Replacements in a nanobody against an AlpA family regulator

The target is an AlpA family transcriptional regulator from Chromatiaceae.

Target sequence: MPTCVLRLRTVLERTGYSRSGLYARIAAGLLPRPIALGARAAAWPEHDIDAVLAAMIRGATDDELRSLVSDIHARRSNFGLGANPRALATTNVSAAQETPARLRTG

Starting nanobody, numbered sequentially: EVQLVESGGGLVQTGGSLRLSCTASGSTFFTIPMGWYRQVPGTQYELVAGILNGGSTIYEDSVKGRFTISRDNAKNTLYLQMNSLKPEDTGMYYCAGLDPSKDKFSWGQGTQVTVSS

This is the structural model for those sequences.
Amino acid sequence: MPTCVLRLRTVLERTGYSRSGLYARIAAGLLPRPIALGARAAAWPEHDIDAVLAAMIRGATDDELRSLVSDIHARRSNFGLGANPRALATTNVSAAQETPARLRTG
Amino acid sequence: EVQLVESGGGLVQTGGSLRLSCTASGSTFFTIPMGWYRQVPGTQYELVAGILNGGSTIYEDSVKGRFTISRDNAKNTLYLQMNSLKPEDTGMYYCAGLDPSKDKFSWGQGTQVTVSS
């Protein structure tokens, strides 16, 4: 699947949320934050938006979505940002092994 | 508000095929994620197949290779082609989509699929 980034207009079209609805969900930790494209531009990696939308249609709870979004943000810190070693060291593997019924596939 | 109507269910023998259709009225869901769901008795609905508005698809493991989800935007219709049907595929099948104006799913009424041995 090709990697690309989506600007705000496209994210609104893909999700169907209003601008205020989108940012309310981002503030609640239910959708990922954008990445910066230089000083004045922001975009979302398409696969991050798709991953959250896929989880939503699989029936993920808000807590499961918050966990997914947190993982997405952590992966961004690991890629190409000269990651802060202390931020990397705070990964909690045991919490990631919790098995909510709605995220489990048969 | 969006109304979803499923059709195409019925009785079929093991190994047979059915094609389910879901037509939207009122407004379109074709810019938002949609899916086909099956109700597991005594539990929640489970996604059988889903399609995102960028075209990516997801399938439950037990149906991969047998079921194909597709969307025809010109007809406002979501499809599920079900091949090589098994008795365990028996159930009520629902079309649903994420309705962003209400921050919740909009669901159809369901269509029964019964697979006889």
């Amino acid at each position: 699947m090709p990697t690309c980034v989506l600007r705000l207009r496209t994210v609104l079209e893909r999700t169907g949320y209003s601008r205020s609805g989108l940012y309310a969900r981002i503030a609640a930790g239910l959708l990922p934050r954008p990445i910066a494209l230089g000083a004045r531009a922001a975009a979302w990696p398409e696969h991050d938006i798709d991953a959250v939308l896929a989880a939503m249609i699989r029936g993920a709870t808000d807590d499961e979505l918050r966990s997914l979004v947190s993982d997405i943000h952590a992966r961004r810190s690991n890629f190409g940002l000269g990651a802060n070693p202390r931020a990397l060291a705070t990964t909690n593997v045991s919490a990631a092994q919790e098995t909510p019924a709605r995220l489990r596939t048969g | 508000e969006v109304q979803l109507v499923e059709s195409g269910g019925g009785l079929v023998q093991t190994g047979g095929s059915l094609r389910l259709s879901c037509t939207a009225s009122g407004s379109t869901f074709f810019t938002i994620p949609m899916g086909w769901y099956r109700q597991v008795p005594g539990t929640q609905y489970e996604l059988v197949a889903g399609i995102l508005n960028g075209g990516s698809t997801i399938y439950e493991d037990s149906v991969k290779g047998r079921f194909t989800i597709s969307r025809d935007n010109a007809k406002n219709t979501l499809y599920l082609q079900m091949n090589s049907l098994k008795p365990e595929d028996t159930g009520m099948y629902y079309c649903a989509g994420l309705d962003p104006s209400k921050d919740k799913f909009s669901w159809g009424q369901g269509t029964q699929v019964t697979v006889s041995s």

All structures and binding changes come from a computational model that assesses predicted interfaces, and none is measured.

The first candidate carries T31S and L52P, and is predicted to associate far less readily than the starting design. In CDR1, T31 only grazes target E13, R14 and T15, while L52 in CDR2 packs against helical target residues D50, L53 and A54. Proline could remove that packing and constrain the backbone, but no reliable pose emerges. The starting design remains the current lead.

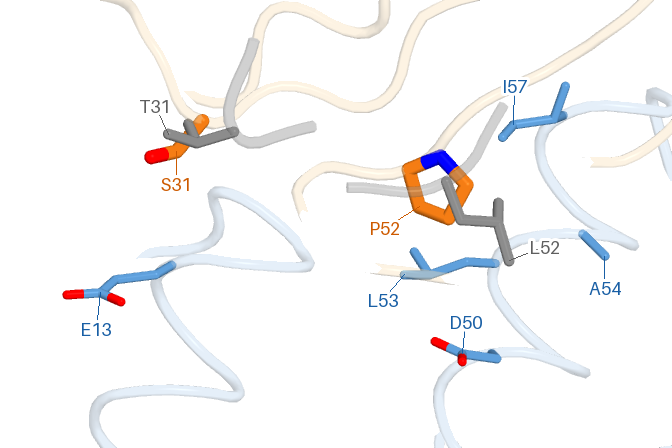
L52P and T31S near target E13, D50, L53 and A54, with old side chains gray, new ones orange and target residues blue. Only one of the repeated predictions is pictured each time, with dashes for its possible hydrogen bonds; the text goes by what most predictions agree on, which may be fewer bonds.

Our model estimates that N53L with G54W diminishes binding. In CDR2, N53 rests against target R14 and G54 scarcely reaches it. The larger hydrophobic pair has no dependable placement, so contacts cannot explain the loss. Neither replacement is kept.

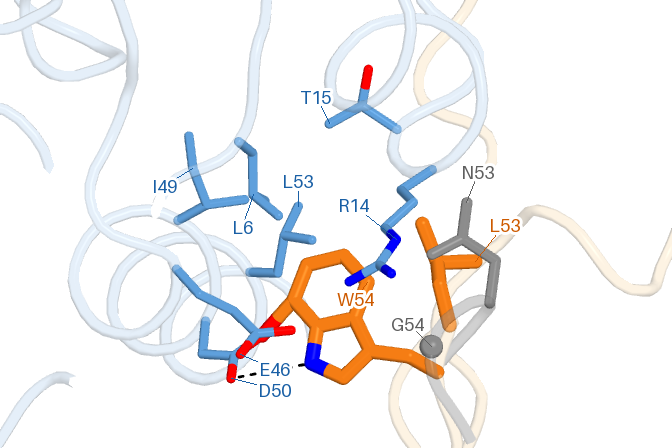
N53L and G54W near target R14, D50 and L53.

With F105W in CDR3, predicted binding holds about level. Phenylalanine packs on target I57, and the broader tryptophan ring also reaches M56. Binder L52 gains contact with target I57 while binder I58 loses it, so the changes may offset one another. The current lead stands.

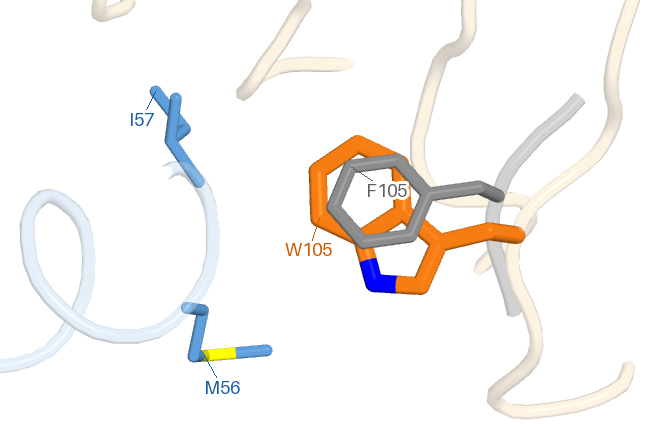
F105W beside target M56 and I57.

Put simply, L52K with N53W is expected to make the binder stick far less tightly. A charge replaces the leucine lying against target D50, L53 and A54, and a bulky ring replaces the asparagine at target R14. Either could disturb the fit, but the pose is uncertain. Both are dropped.

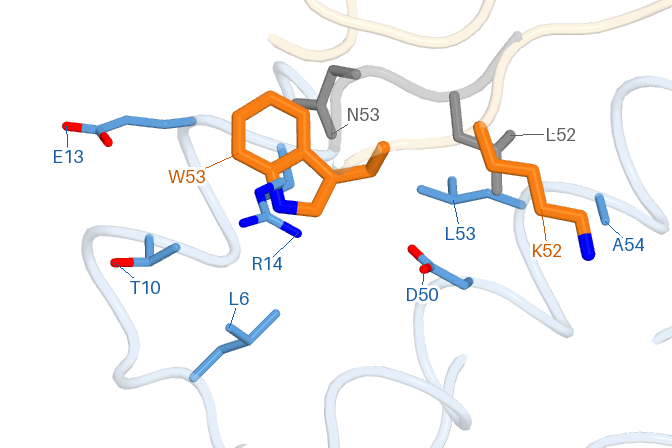
L52K and N53W overlaid on the earlier pose, near target R14, D50, L53 and A54.

The P33M candidate is predicted to associate more readily than the current lead. Like proline, this CDR1 methionine packs on target L53 and I57, but the pose shifts. Binder S56 gains a hydrogen bond to target D50, L98 reaches target I57, and P100 exchanges target G16 for T15, while binder L47 and I58 leave target I57. The longer, flexible side chain plausibly seats the binder better on this hydrophobic patch. This candidate becomes the current lead.

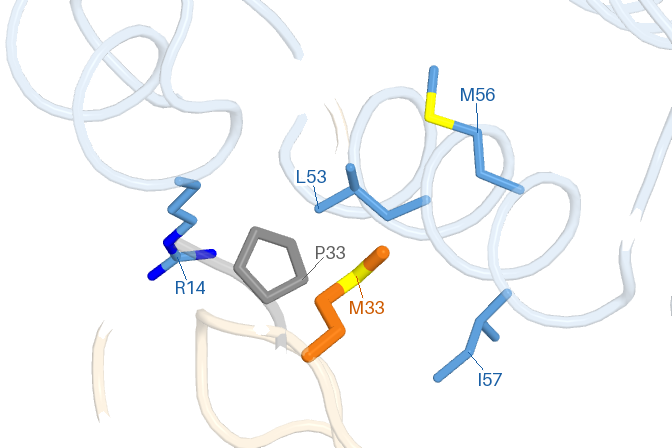
P33M beside target L53, M56 and I57.

The model estimates that G35P, L98R and F105M together sharply diminish binding. Beforehand, G35 skims target I57, L98 covers target M56 and I57, and F105 also meets I57. Arginine seems ill suited to this nonpolar surface, although the unresolved pose leaves the cause open. None is retained.

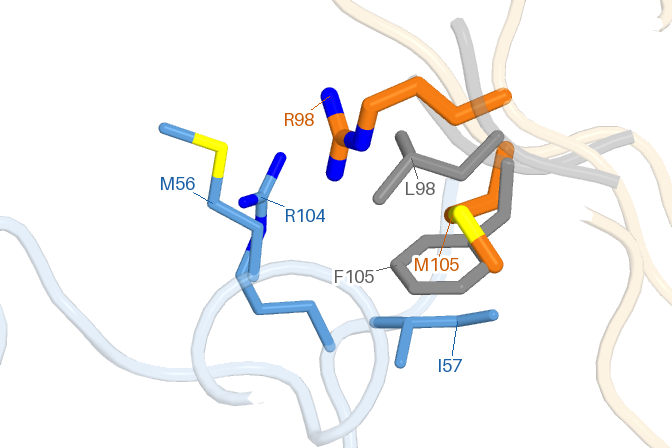
L98R and F105M overlaid on the earlier pose, near target M56 and I57.

For G54W alone, predicted binding worsens greatly. The glycine has only marginal contact with target R14, and the tryptophan variant finds no convincing pose. The ring may be hard to accommodate among these neighbours, and it is not adopted.

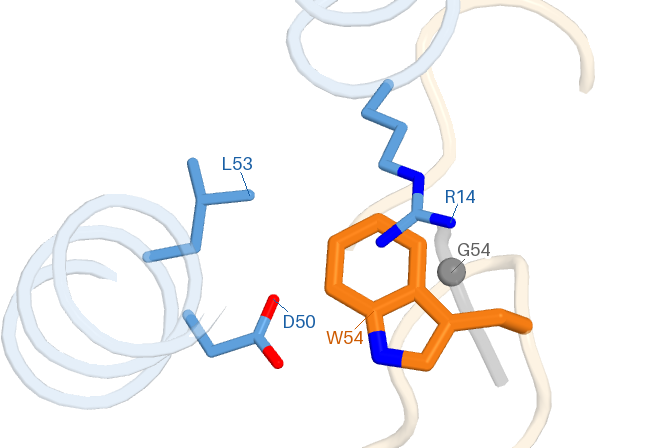
G54W near target R14, D50 and L53.

Together, L52F, G54I and S56H are expected to loosen binding severely. They alter the leucine packed against the target helix, the glycine near target R14 and the serine hydrogen bonded to target D50. Three larger side chains may crowd CDR2, but no trustworthy pose confirms this. The current lead is unchanged.

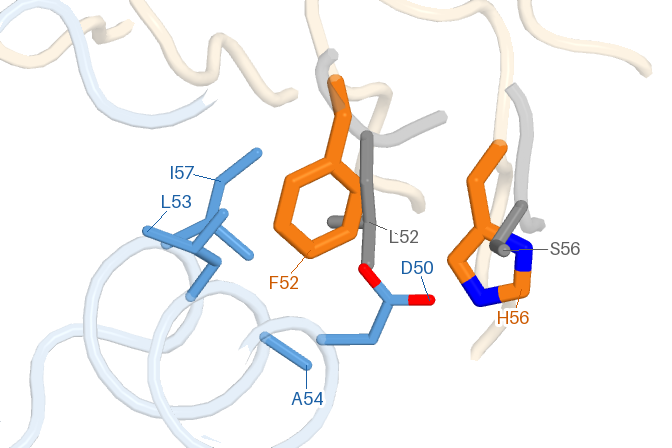
L52F and S56H near target D50, L53 and A54.

A candidate with K104I and F105W is predicted to associate about as readily as the current lead. Position 104 makes no steady contact either way, and both rings at 105 pack on target I57. The pose shifts, bringing binder M33 to target M56 and binder L47 and L52 to target I57. However, L52 leaves target D50 and A54, and N53 loses a hydrogen bond to the target R14 backbone. The pair is set aside.

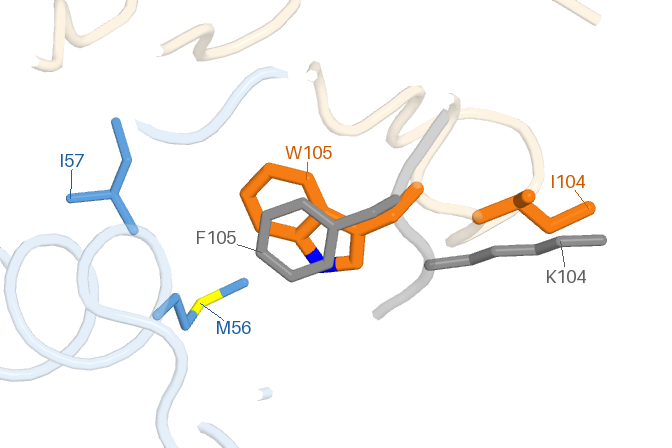
F105W and K104I near target M56 and I57, with the old binder overlaid on the new pose.

Our model estimates that F30R, S101A and F105W boost binding. Position 30 has no steady contact before or after. Like serine, A101 packs on target loop residues G16 and Y17 and shares a backbone hydrogen bond with target T15, while position 105 stays on target I57. These unchanged contacts do not explain the gain. All three enter the current lead.

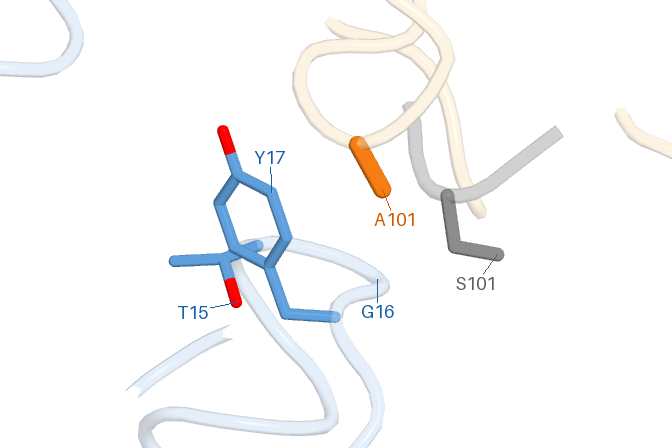
S101A beside target T15, G16 and Y17.

Under L52K with P100S, computed binding falls steeply. L52 packs on target D50 and L53, while P100 packs on target T15, L53 and M56 and hydrogen bonds through its backbone to target Y17. Both replacements give up hydrophobic character, a possible reason why no stable placement is found. Neither is kept.

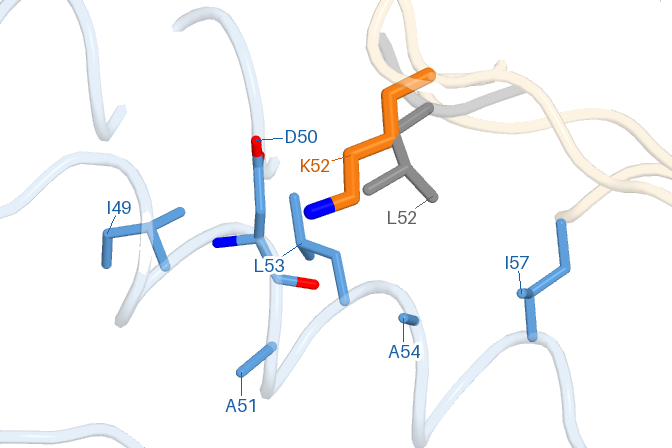
L52K overlaid on the earlier pose, near target D50, L53 and A54.

In combination, N53L, G54W and I58L are expected to make the binder stick more tightly. The pose shifts, and W54, replacing a glycine that hardly met the target, packs among target L6, T10, V11, R14, E46, I49 and L53. Leucine at binder position 53 bonds to target R14 through its backbone and packs on target T15 and L53, whereas asparagine packed on R14 and bonded to its backbone. Position 58 keeps target A54 and adds I57. The ring appears to fill a largely nonpolar pocket, but its earlier losses suggest a dependence on I58L or on the replacements accumulated since. All three join the current lead.

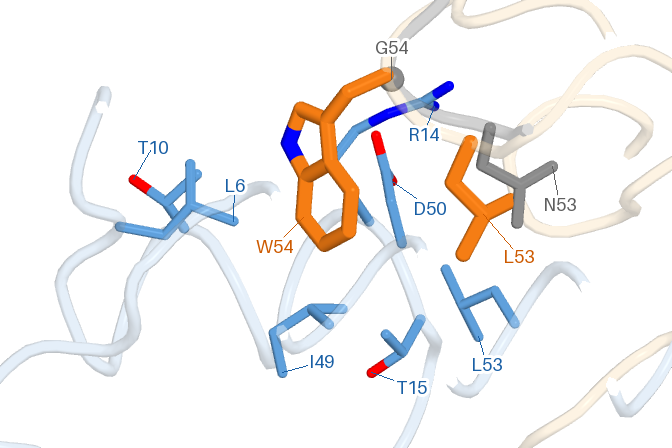
G54W and N53L among target L6, T10, R14, I49 and L53.

The candidate bearing T31N and Y59S is predicted to associate more readily than the current lead. N31 preserves threonine's packing on target T15 and adds hydrogen bonds to the backbones of target E13 and R14. Position 59 only brushes target R58 in either form. The amide, well suited to exposed backbone at a helix end, is the likelier contributor, though it is not tested alone. Both are carried forward.

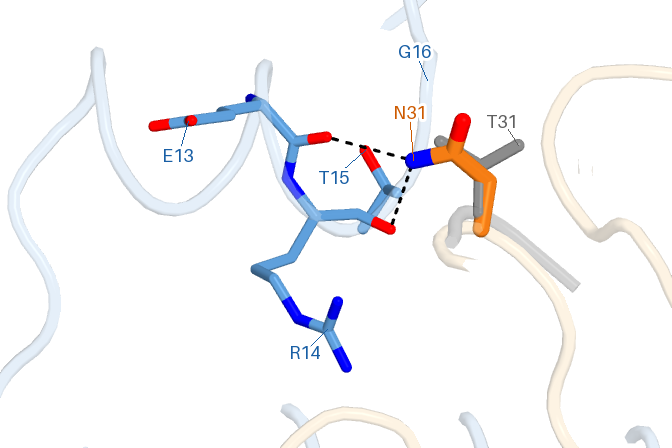
T31N beside target E13, R14 and T15.

The model estimates a large loss of binding for L58K, A101P and D103T. L58 packs on target A54, A101 lies against target G16 and Y17, and D103 has no steady partner. Lysine may suit the nonpolar contact poorly and proline may distort CDR3, but the pose is unreliable. The current lead stands.

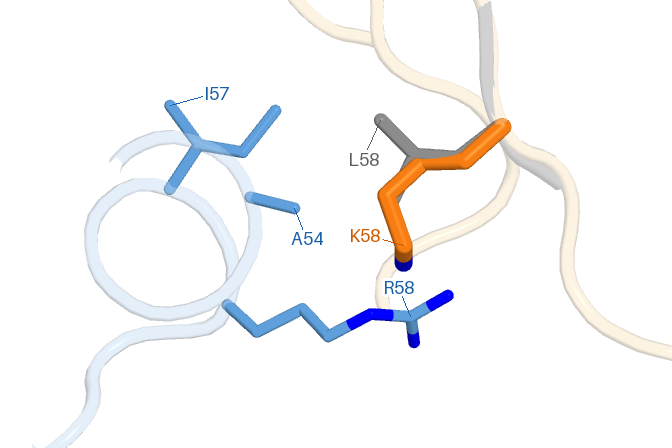
L58K overlaid on the earlier pose, near target A54, I57 and R58.

With L53N, L58W and P100F, predicted binding worsens markedly. Binder N53 hydrogen bonds to the target R14 backbone but lacks leucine's packing on target T15 and L53. W58 keeps target A54, and F100 packs on target Y17, L53, M56 and I57 in place of proline's backbone bond to Y17. Binder R30 and N31 lose their hydrogen bonds to target R14 and, for N31, E13. The added bulk may displace CDR1. All three are discarded.

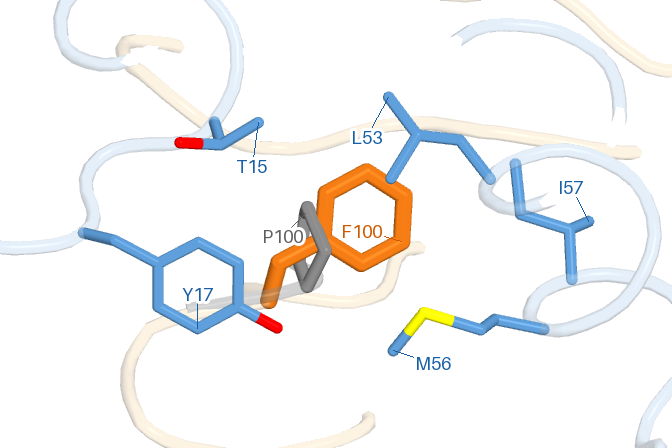
P100F beside target Y17, L53, M56 and I57.

L98T with D103Y is expected to make the binder stick far less tightly. The shorter threonine loses leucine's packing on target M56 and I57. Tyrosine, unlike aspartate, packs on target M56 and bonds to its backbone. Elsewhere, N31 loses target R14 and T15, and W54 loses target V11. The new contacts apparently cannot compensate, and neither replacement is kept.

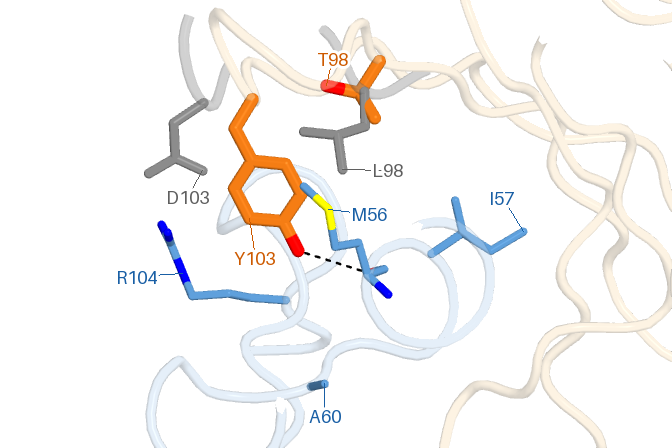
D103Y and L98T near target M56 and I57.

The best design overall carries F30R, T31N, P33M, N53L, G54W, I58L, Y59S, S101A and F105W. It has a confidently modelled interface and is predicted to bind far better than the starting design.

Final sequence: EVQLVESGGGLVQTGGSLRLSCTASGSTFRNIMMGWYRQVPGTQYELVAGILLWGSTLSEDSVKGRFTISRDNAKNTLYLQMNSLKPEDTGMYYCAGLDPAKDKWSWGQGTQVTVSS

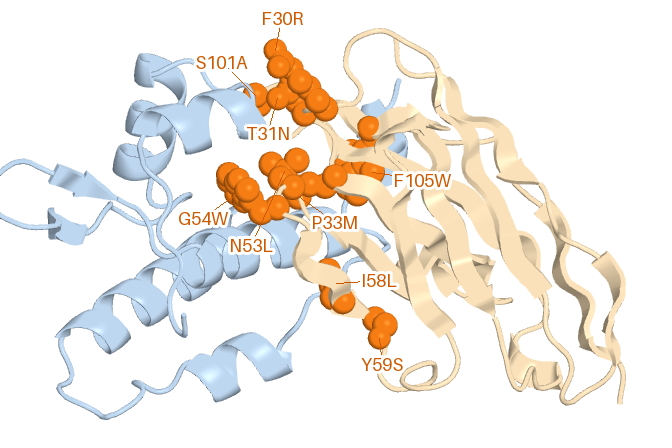
The whole final complex, with the target pale blue, the binder pale orange and side chains differing from the start as orange spheres.

The predictions favor hydrophobic cover of target L53, A54, M56 and I57, supplied by methionine at binder position 33, leucines at 47, 52, 53, 58 and 98, and an aromatic ring at 105. They favor tryptophan at 54 in the pocket by target L6, V11 and I49, but only in a supporting context, seen here with leucines at 53 and 58. Hydrogen bonds border this core, from binder N31 to the target E13 and R14 backbones, S56 to target D50, and Y37 to the target I57 backbone. Compact P100 and A101 suit the target G16 and Y17 loop. The predictions disfavor replacing L52, L98 or P100, and placing charges on the hydrophobic patch, although each such change is tested only alongside others.